The target was the mannitol/fructose-specific phosphotransferase system IIA component (Ntr-type) from Treponema.

Target sequence: MVLGQVFPKNTIVMDFSSTEKDELFEELVETIHSNYPGFDKNEALNVLNERESKMTTGIMHSVGIPHALIPSIKDSIGAIGISHDGIDYDSLDKAPVHVVFMIIGPDNDPNHHIQILKQLASVLQIPDFVKNLLSLKSTSEIYNFICTSEESLIE

Starting minibinder, 69 residues: MIEEENFVLDDIAKGEIDAPAQQILYFDMLDLIKDAIKTTTDKKEKRELKALYREVDRKYKKLLRELDQ

Predicted starting complex, target first:
């Protein structure tokens, strides 16, 4: 179970308080670091912002997937942020983003990083995935939904 | 490493992933391969990385043309 290990329950934020993309990156990095303090927070923010400046990670269906590889982290770890109101993310389809999956991982295992992103993209193809996720009312429900959705993939 | 990147590349190309997500994945693969080319000192590995870069770049540019109306 790749996604269940990358997105632990304690880094899921039901309604993030940030109203802008750069504030959101800071909020989610702080959420990860507060629970898993074994990496350089400023390094993570710098690389996340650098990656995002090259091309938006906002994809169709109201999702952002900011990601970065950094040398100060040992294992891949992420956060999920929910905004029922939506946030301006400069996404590819120009629509607001309601769900953000942030992933930071070690820079010495880029293939695993791409594998995580691919697995996430595959789950996002499940019909009504984002709609169903937004209807959930707790971090436990979101975590279980991610895990069962990943288990439902047949490859 | 190169064999694993080829496996992921074949999976992406099967069309199991939406075009916007494919665009992000190809973009990130190209950036990672470019960095690996800059840092590797082994001539055989560098040659293989350059070949992989060309293959991924071809798929990425094909995808961009299909997305551009």
């Amino acid at each position: 179970m790749v996604l269940g290990q990358v997105f632990p329950k304690n880094t899921i934020v039901m309604d993030f308080s940030s109203t802008e993309k750069d504030e959101l990156f800071e909020e989610l990095v702080e959420t990860i670091h507060s629970n898993y303090p074994g990496f350089d927070k400023n390094e993570a923010l710098n690389v996340l912002n650098e990656r995002e400046s090259k091309m938006t990670t906002g994809i169709m269906h109201s999702v952002g997937i900011p990601h970065a590889l950094i040398p100060s982290i040992k294992d891949s770890i992420g956060a999920i942020g929910i905004s029922h109101d939506g946030i301006d993310y400069d996404s590819l389809d120009k629509a607001p983003v309601h769900v953000v999956f942030m992933i930071i991982g070690p820079d010495n295992d880029p293939n695993h990083h791409i594998q995580i992103l691919k697995q996430l993209a595959s789950v996002l193809q499940i019909p009504d995935f984002v709609k169903n996720l937004l209807s959930l009312k707790s971090t436990s429900e979101i975590y279980n939904f991610i895990c069962t959705s990943e288990e439902s993939l047949i490859e | 490493m190169i064999e694993e990147e080829n496996f992921v590349l074949d999976d992406i190309a099967k069309g199991e992933i939406d075009a916007p997500a494919q665009q992000i994945l190809y973009f990130d693969m190209l950036d990672l391969i470019k960095d690996a080319i800059k840092t590797t000192t082994d001539k055989k590995e560098k040659r293989e990385l350059k070949a992989l870069y060309r293959e991924v770049d071809r798929k990425y540019k094909k995808l961009l043309r299909e997305l551009d109306q």

All structures and binding outcomes here were predicted by computation, and none came from an assay.

The first mutant, Phe27Tyr, added a hydroxyl to a ring in the binder's second helix. The starting design had no reliable placement on the target, so Phe27 had no contacts we could assign. Predicted affinity stayed about level. The mutant could not be placed reliably either, and the start remained the incumbent, the best design so far.

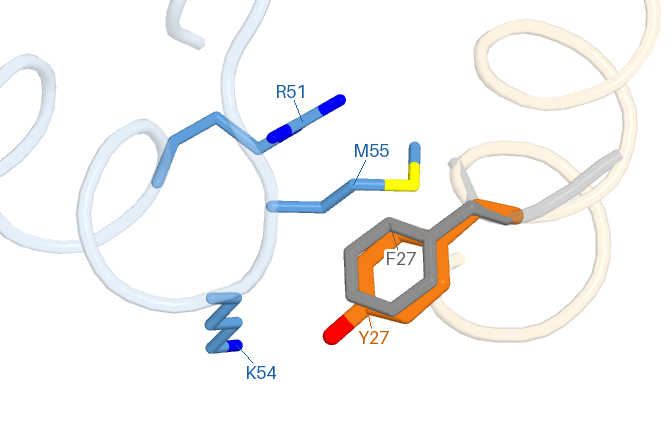
Phe27Tyr near target Arg51, Lys54 and Met55, with the old side chain in gray, the new one in orange and target residues in blue. Only one of the repeated predictions is pictured each time, with dashes for its possible hydrogen bonds; only those that persist from model to model count as bonds in the text.

Ile2Val shortened a side chain in the first helix, again with its original contacts unknown. The calculation showed no real preference. Val2 found no consistent partner on the target, which may be why a methyl group mattered little.

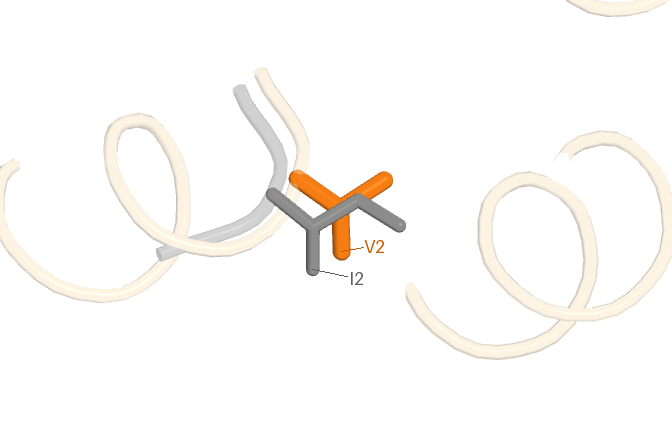
Ile2Val, with no target residue near enough to draw.

Glu16Ser replaced an acidic loop residue, whose partners were likewise uncertain, with a small neutral one. Predicted binding was essentially unchanged. The binder's position remained unresolved, leaving no contacts to interpret.

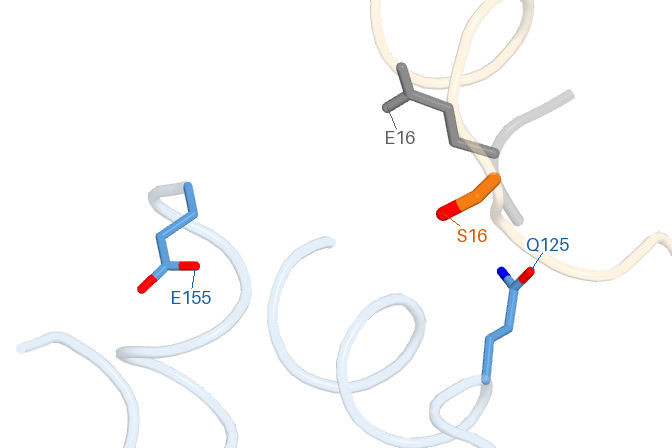
Glu16Ser beside target Gln125 and Glu155.

Back in the second helix, Phe27Arg exchanged the still unplaced ring for a flexible, positively charged side chain. This mutant was disfavored by the calculation. Lost aromatic surface or added charge could have been responsible, but there was no trustworthy complex to consult.

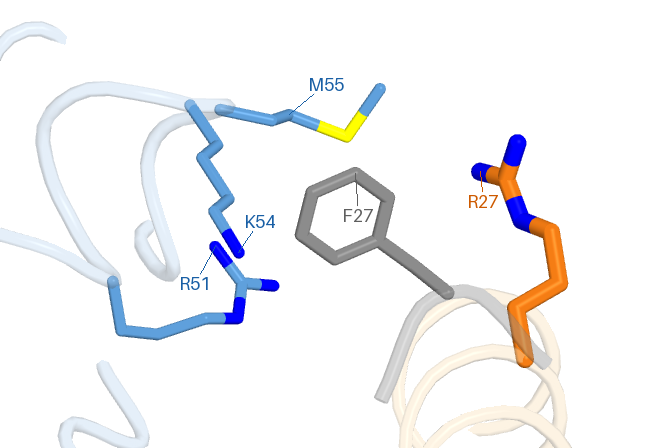
Phe27Arg with target Arg51, Lys54 and Met55.

Glu4Asp kept a negative charge in the first helix while shortening its reach; what Glu4 touched was uncertain. There was no appreciable predicted gain or loss. Asp4 rested against target Asn111, a contact that apparently offered too little to displace the incumbent.

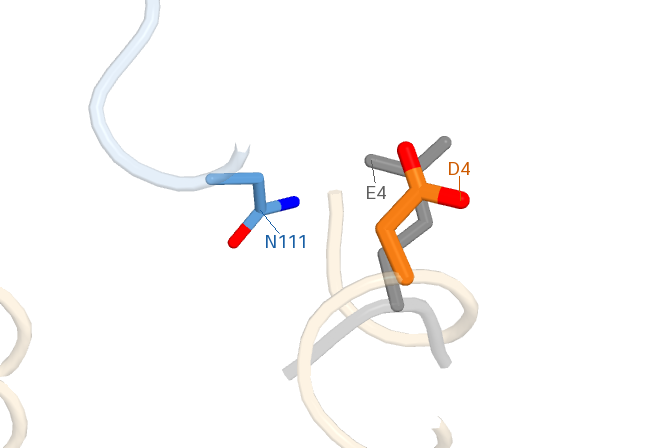
Glu4Asp next to target Asn111.

Asp18Asn neutralized a loop residue that also lacked assignable contacts. Predicted affinity held steady. Asn18 lay against target Gln125 and formed a backbone hydrogen bond with it. Such a bond need not depend on the side chain, which could explain the indifference.

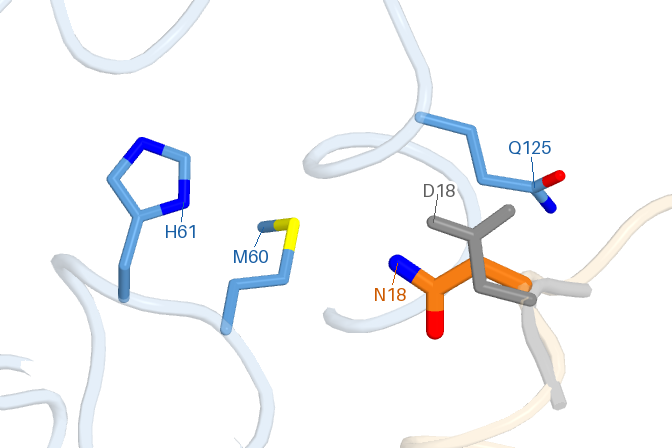
Asp18Asn among target Met60, His61 and Gln125.

Glu5Ile put a branched hydrocarbon in place of a first-helix glutamate with no established partner. Predicted affinity increased greatly, and this mutant became the incumbent. Ile5 packed against Ile114 on a target helix. The likely reason was a better chemical match: isoleucine could shield that nonpolar side chain from water, whereas glutamate would have had to shed water from its charge to do so.

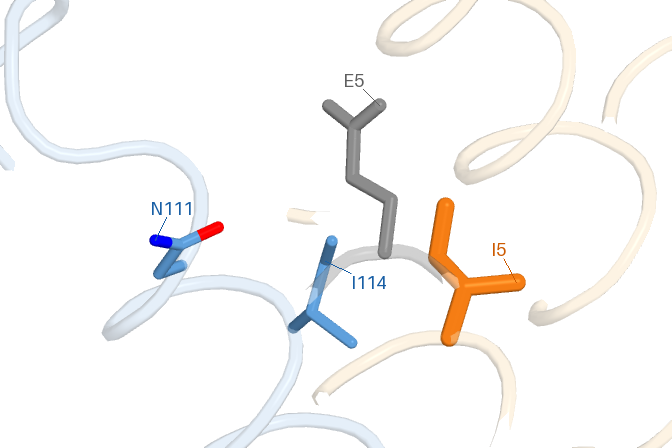
Glu5Ile with target Asn111 and Ile114.

With Ile5 carried forward, Val8Trp enlarged the residue one helical turn along, where valine had leaned on target Lys118. The result was a large predicted loss. The binder could no longer be positioned with confidence, suggesting that the bulky indole did not fit between the first helix and the target.

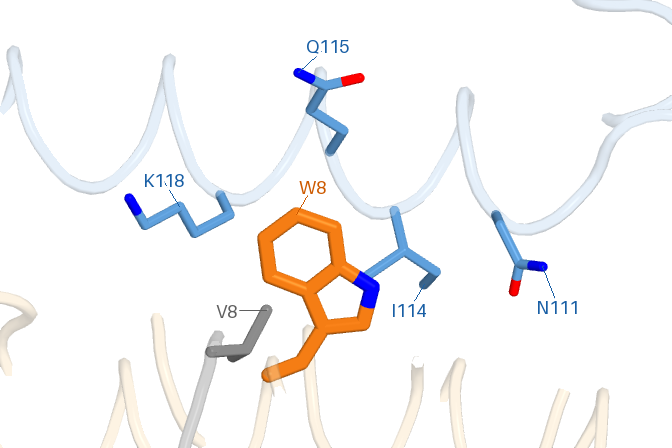
Val8Trp amid target Asn111, Ile114, Gln115 and Lys118.

The next mutant combined Phe7Asp in the first helix with Phe27Val in the second. Phe7 had made no lasting target contact, while Phe27 had covered target Arg51, Lys54 and Met55. The pair was predicted to weaken binding. Asp7 only grazed target Lys118, and Val27 retained Met55 alone. Binder Gln23 and Asp31 picked up packing against Met55 and Lys54, respectively, while binder Asp11 lost its packing on Lys118. Valine probably lacked the ring's reach, although neither mutation was tested separately.

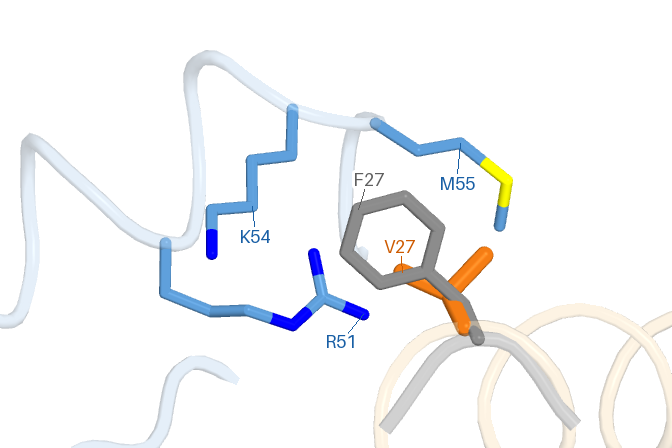
Phe27Val facing target Arg51, Lys54 and Met55.

Ile17Tyr introduced an aromatic ring into the loop, where isoleucine had sat against target Ala121. Predicted affinity decreased. Tyr17 reached target Ser122 and Gln125 as well as Ala121, but binder Val8 and Asp11 stopped packing against target Lys118. Binder Glu4 also traded its contact with target Asn111 for a salt bridge to Lys118. Accommodating the ring seemed to have unsettled the first helix.

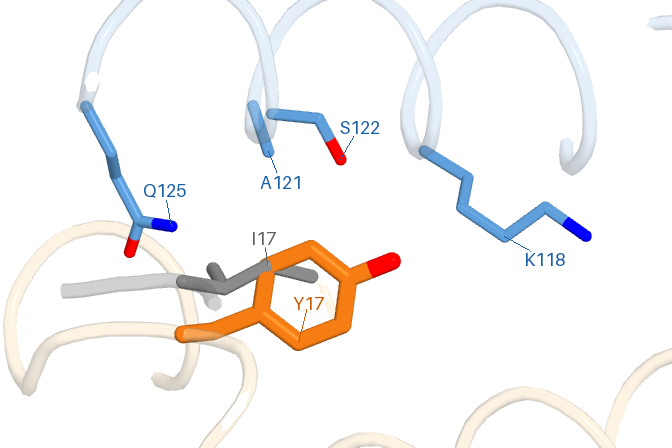
Ile17Tyr alongside target Lys118, Ala121, Ser122 and Gln125.

In the second helix, Leu25Phe enlarged a side chain that had touched target Leu117. The calculation strongly disfavored it. Phe25 spread across target Leu117, Lys118 and Ala121, and binder Glu16 gained a backbone hydrogen bond to target Gln125. However, binder Ile5 and Ile17 lost their respective contacts with target Ile114 and Ala121. The ring may have acted as a wedge, gaining surface at the expense of other packing.

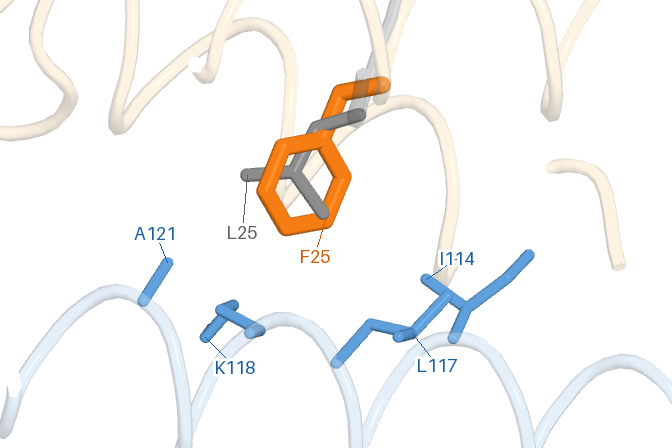
Leu25Phe with target Ile114, Leu117, Lys118 and Ala121.

Ile17Asn made the loop's contact with target Ala121 polar while keeping roughly the same size. Predicted affinity decreased sharply. Asn17 merely brushed target Ala121, Ser122 and Gln125. Taken with the tyrosine mutant, this suggested a need for a compact, nonpolar side chain against the alanine's methyl group.

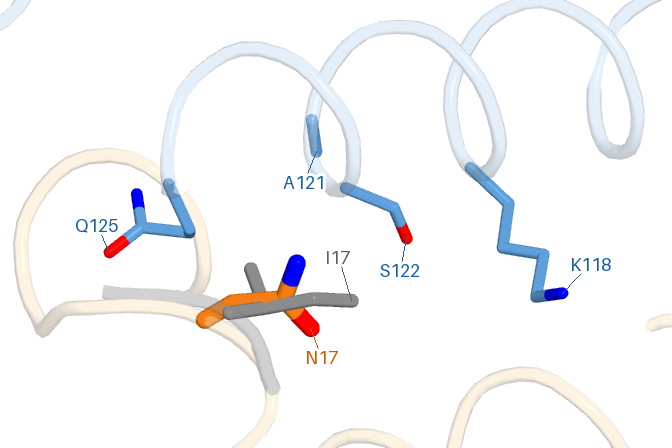
Ile17Asn near target Lys118, Ala121, Ser122 and Gln125.

Leu25Ile replaced the leucine resting on target Leu117 with its isomer. This was predicted to weaken binding greatly. Ile25 still touched Leu117, binder Val8 gained target Ile114, and binder Asp28 hydrogen-bonded to target His113, but the backbone hydrogen bond from binder Met1 to target Asn111 disappeared. Branching nearer the backbone may have shifted the helices, though these contacts did not readily explain so large an effect.

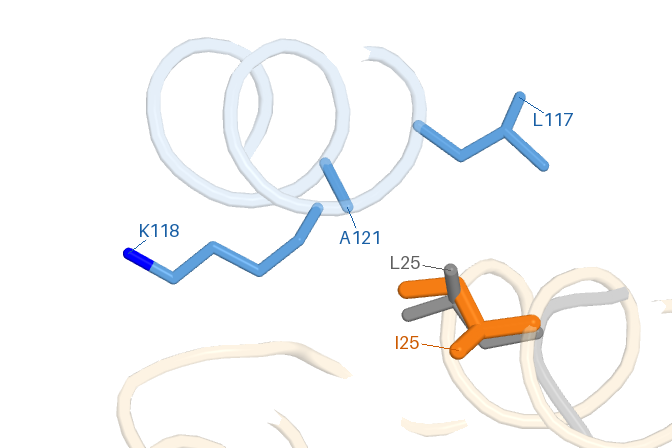
Leu25Ile beside target Leu117, Lys118 and Ala121.

Asp31Glu lengthened an acidic residue in the second helix that had no stable target partner in the incumbent. It brought a predicted gain, and the mutant carrying both Ile5 and Glu31 became the incumbent. Glu31 formed a salt bridge with target Lys54. Because the charge was unchanged, the benefit probably came from reach, with the extra methylene bringing the carboxylate within range of the lysine.

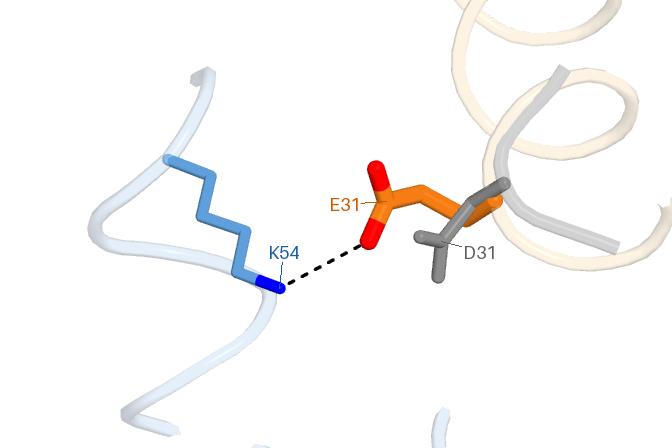
Asp31Glu and target Lys54.

Tyr60Lys altered the third helix, where tyrosine had only skimmed target Met55. Predicted affinity fell. Lys60 had no persistent target contact, and binder Leu25 lost the packing against target Ala121 that it had in the incumbent. Perhaps the tyrosine had helped support the binder's fold and thereby position the second helix.

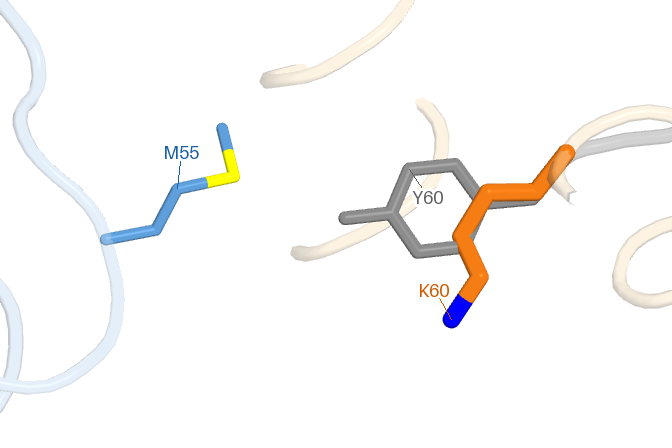
Tyr60Lys near target Met55.

Asp11Lys reversed the charge of a first-helix residue that had both packed against target Lys118 and formed a salt bridge with it. A steep predicted loss followed. Lys11 still touched Lys118, but the bridge was gone, as were the contacts of binder Ile17 with target Ser122 and binder Leu25 with target Ala121. Replacing attraction with repulsion was the likeliest cause.

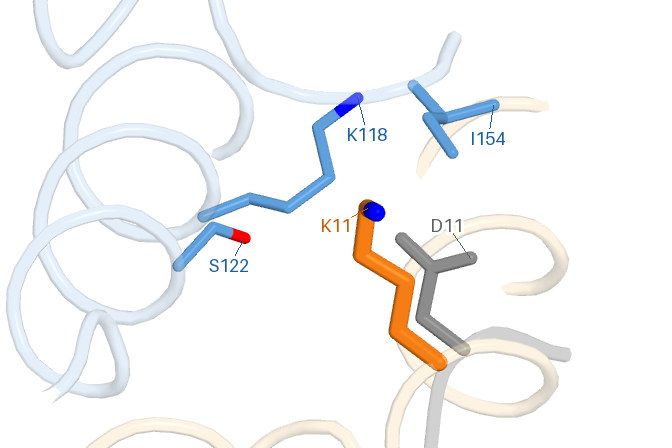
Asp11Lys with target Lys118, Ser122 and Ile154.

Another mutant paired Phe7Lys with Ile24Leu. Phe7 had no regular target partner, whereas Ile24, in the second helix, had touched target Met55, Thr57, Ile59 and Ile65. The calculation favored the pair, and both mutations passed into the new incumbent. Lys7 remained without a steady contact. Leu24 kept Thr57 and Ile59 and exchanged the others for target His67 and Leu117. Binder Gln23 gained Met55, while binder Ile17 lost target Ser122. Leucine's shape may have suited this largely nonpolar patch better, but its contribution could not be separated from that of Lys7.

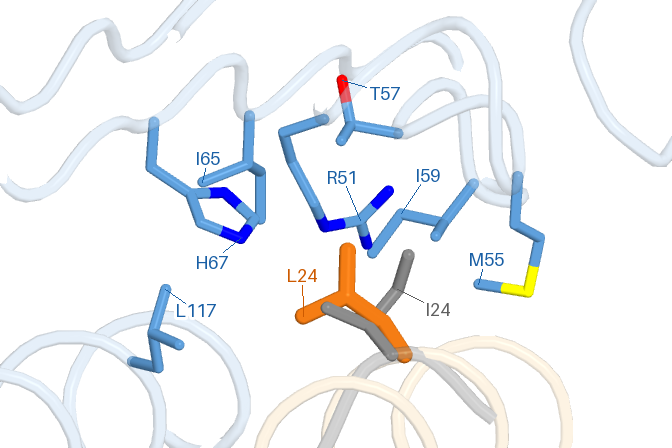
Ile24Leu among target Arg51, Met55, Thr57, Ile59, Ile65, His67 and Leu117.

Ile17Trp and Phe27Asn then came together, replacing the isoleucine on target Ala121 and the ring across target Arg51, Lys54 and Met55. The combination gave a predicted loss. Trp17 contacted target Lys118, Ala121 and Gln125 and hydrogen-bonded to Ser122, while Asn27 kept only Met55. Elsewhere, binder Glu16 and Asp28 gained hydrogen bonds to target Gln125 and His113, respectively, and binder Leu25 reached Lys118. Against that, the binder lost Asp11's salt bridge to Lys118, Gln23's contact with Met55 and Leu24's with target Thr57. Crowding at the loop, removal of the phenyl ring or both could have been to blame.

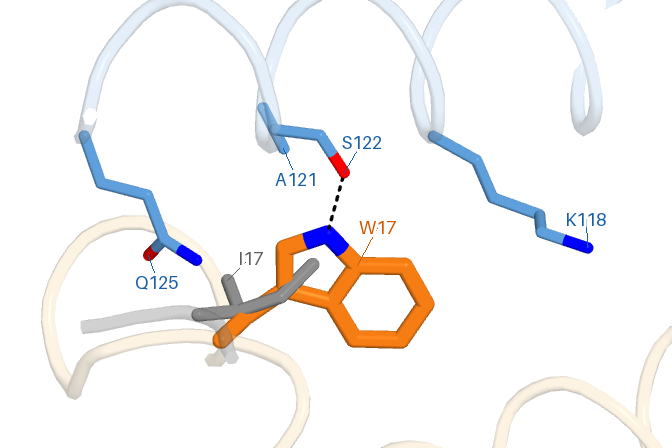
Ile17Trp facing target Lys118, Ala121, Ser122 and Gln125.

Gln23Met removed the amide from a second-helix residue lying against target Met55 and Leu92. Predicted affinity hardly moved, and the incumbent stayed. Met23 touched the same partners, suggesting that a flexible side chain of about this length served whether its tip was polar or not.

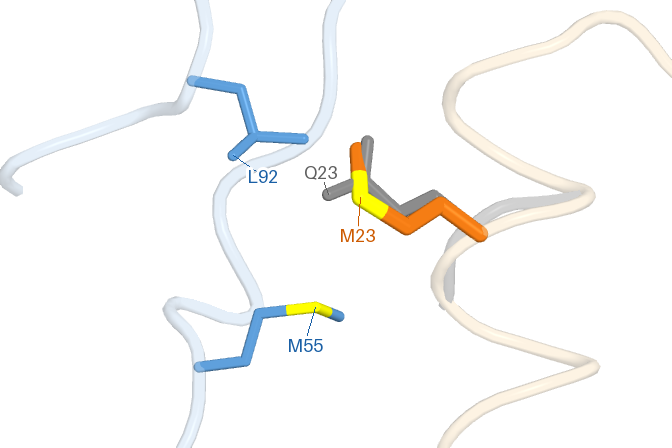
Gln23Met with target Met55 and Leu92.

The best design overall thus carried Glu5Ile, Phe7Lys, Ile24Leu and Asp31Glu. It was strongly favored over the start by the calculation, and its interface was predicted with confidence.

Final sequence: MIEEINKVLDDIAKGEIDAPAQQLLYFDMLELIKDAIKTTTDKKEKRELKALYREVDRKYKKLLRELDQ

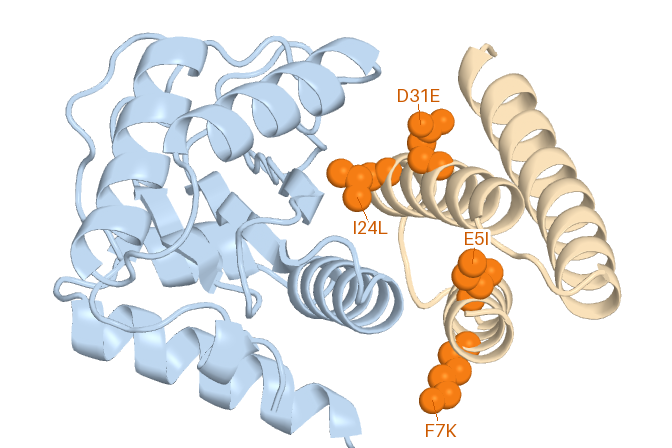
The final complex, with the target in pale blue, the binder in pale orange and side chains that differ from the start as orange spheres.

So what did this target want from a binder? Along the target helix bearing Ile114, Leu117, Lys118 and Ala121, the predictions favored nonpolar side chains of moderate size: binder Ile5 on Ile114, Val8 on Lys118, Ile17 on Ala121, and Leu25 on Leu117 and Ala121. Binder Leu24, favored together with Lys7, linked target Leu117 to Thr57, Ile59 and His67. At binder position 27, they appeared to prefer an aromatic ring spanning target Arg51, Lys54 and Met55.

Around that packing, the predictions favored acidic side chains able to reach the target's positive charges, with binder Asp11 on Lys118 and Glu31 on Lys54. Binder Asp28 also paired with target Arg51 and hydrogen-bonded to His67, though it was never varied.

The predictions argued against bulky aromatics at binder positions 8, 17 and 25, asparagine at 17, isoleucine at 25, and positive charge at 11, 27 or 60. Extra contacts at a mutated position often accompanied a predicted loss, so a side chain was best judged by how the whole interface fared around it.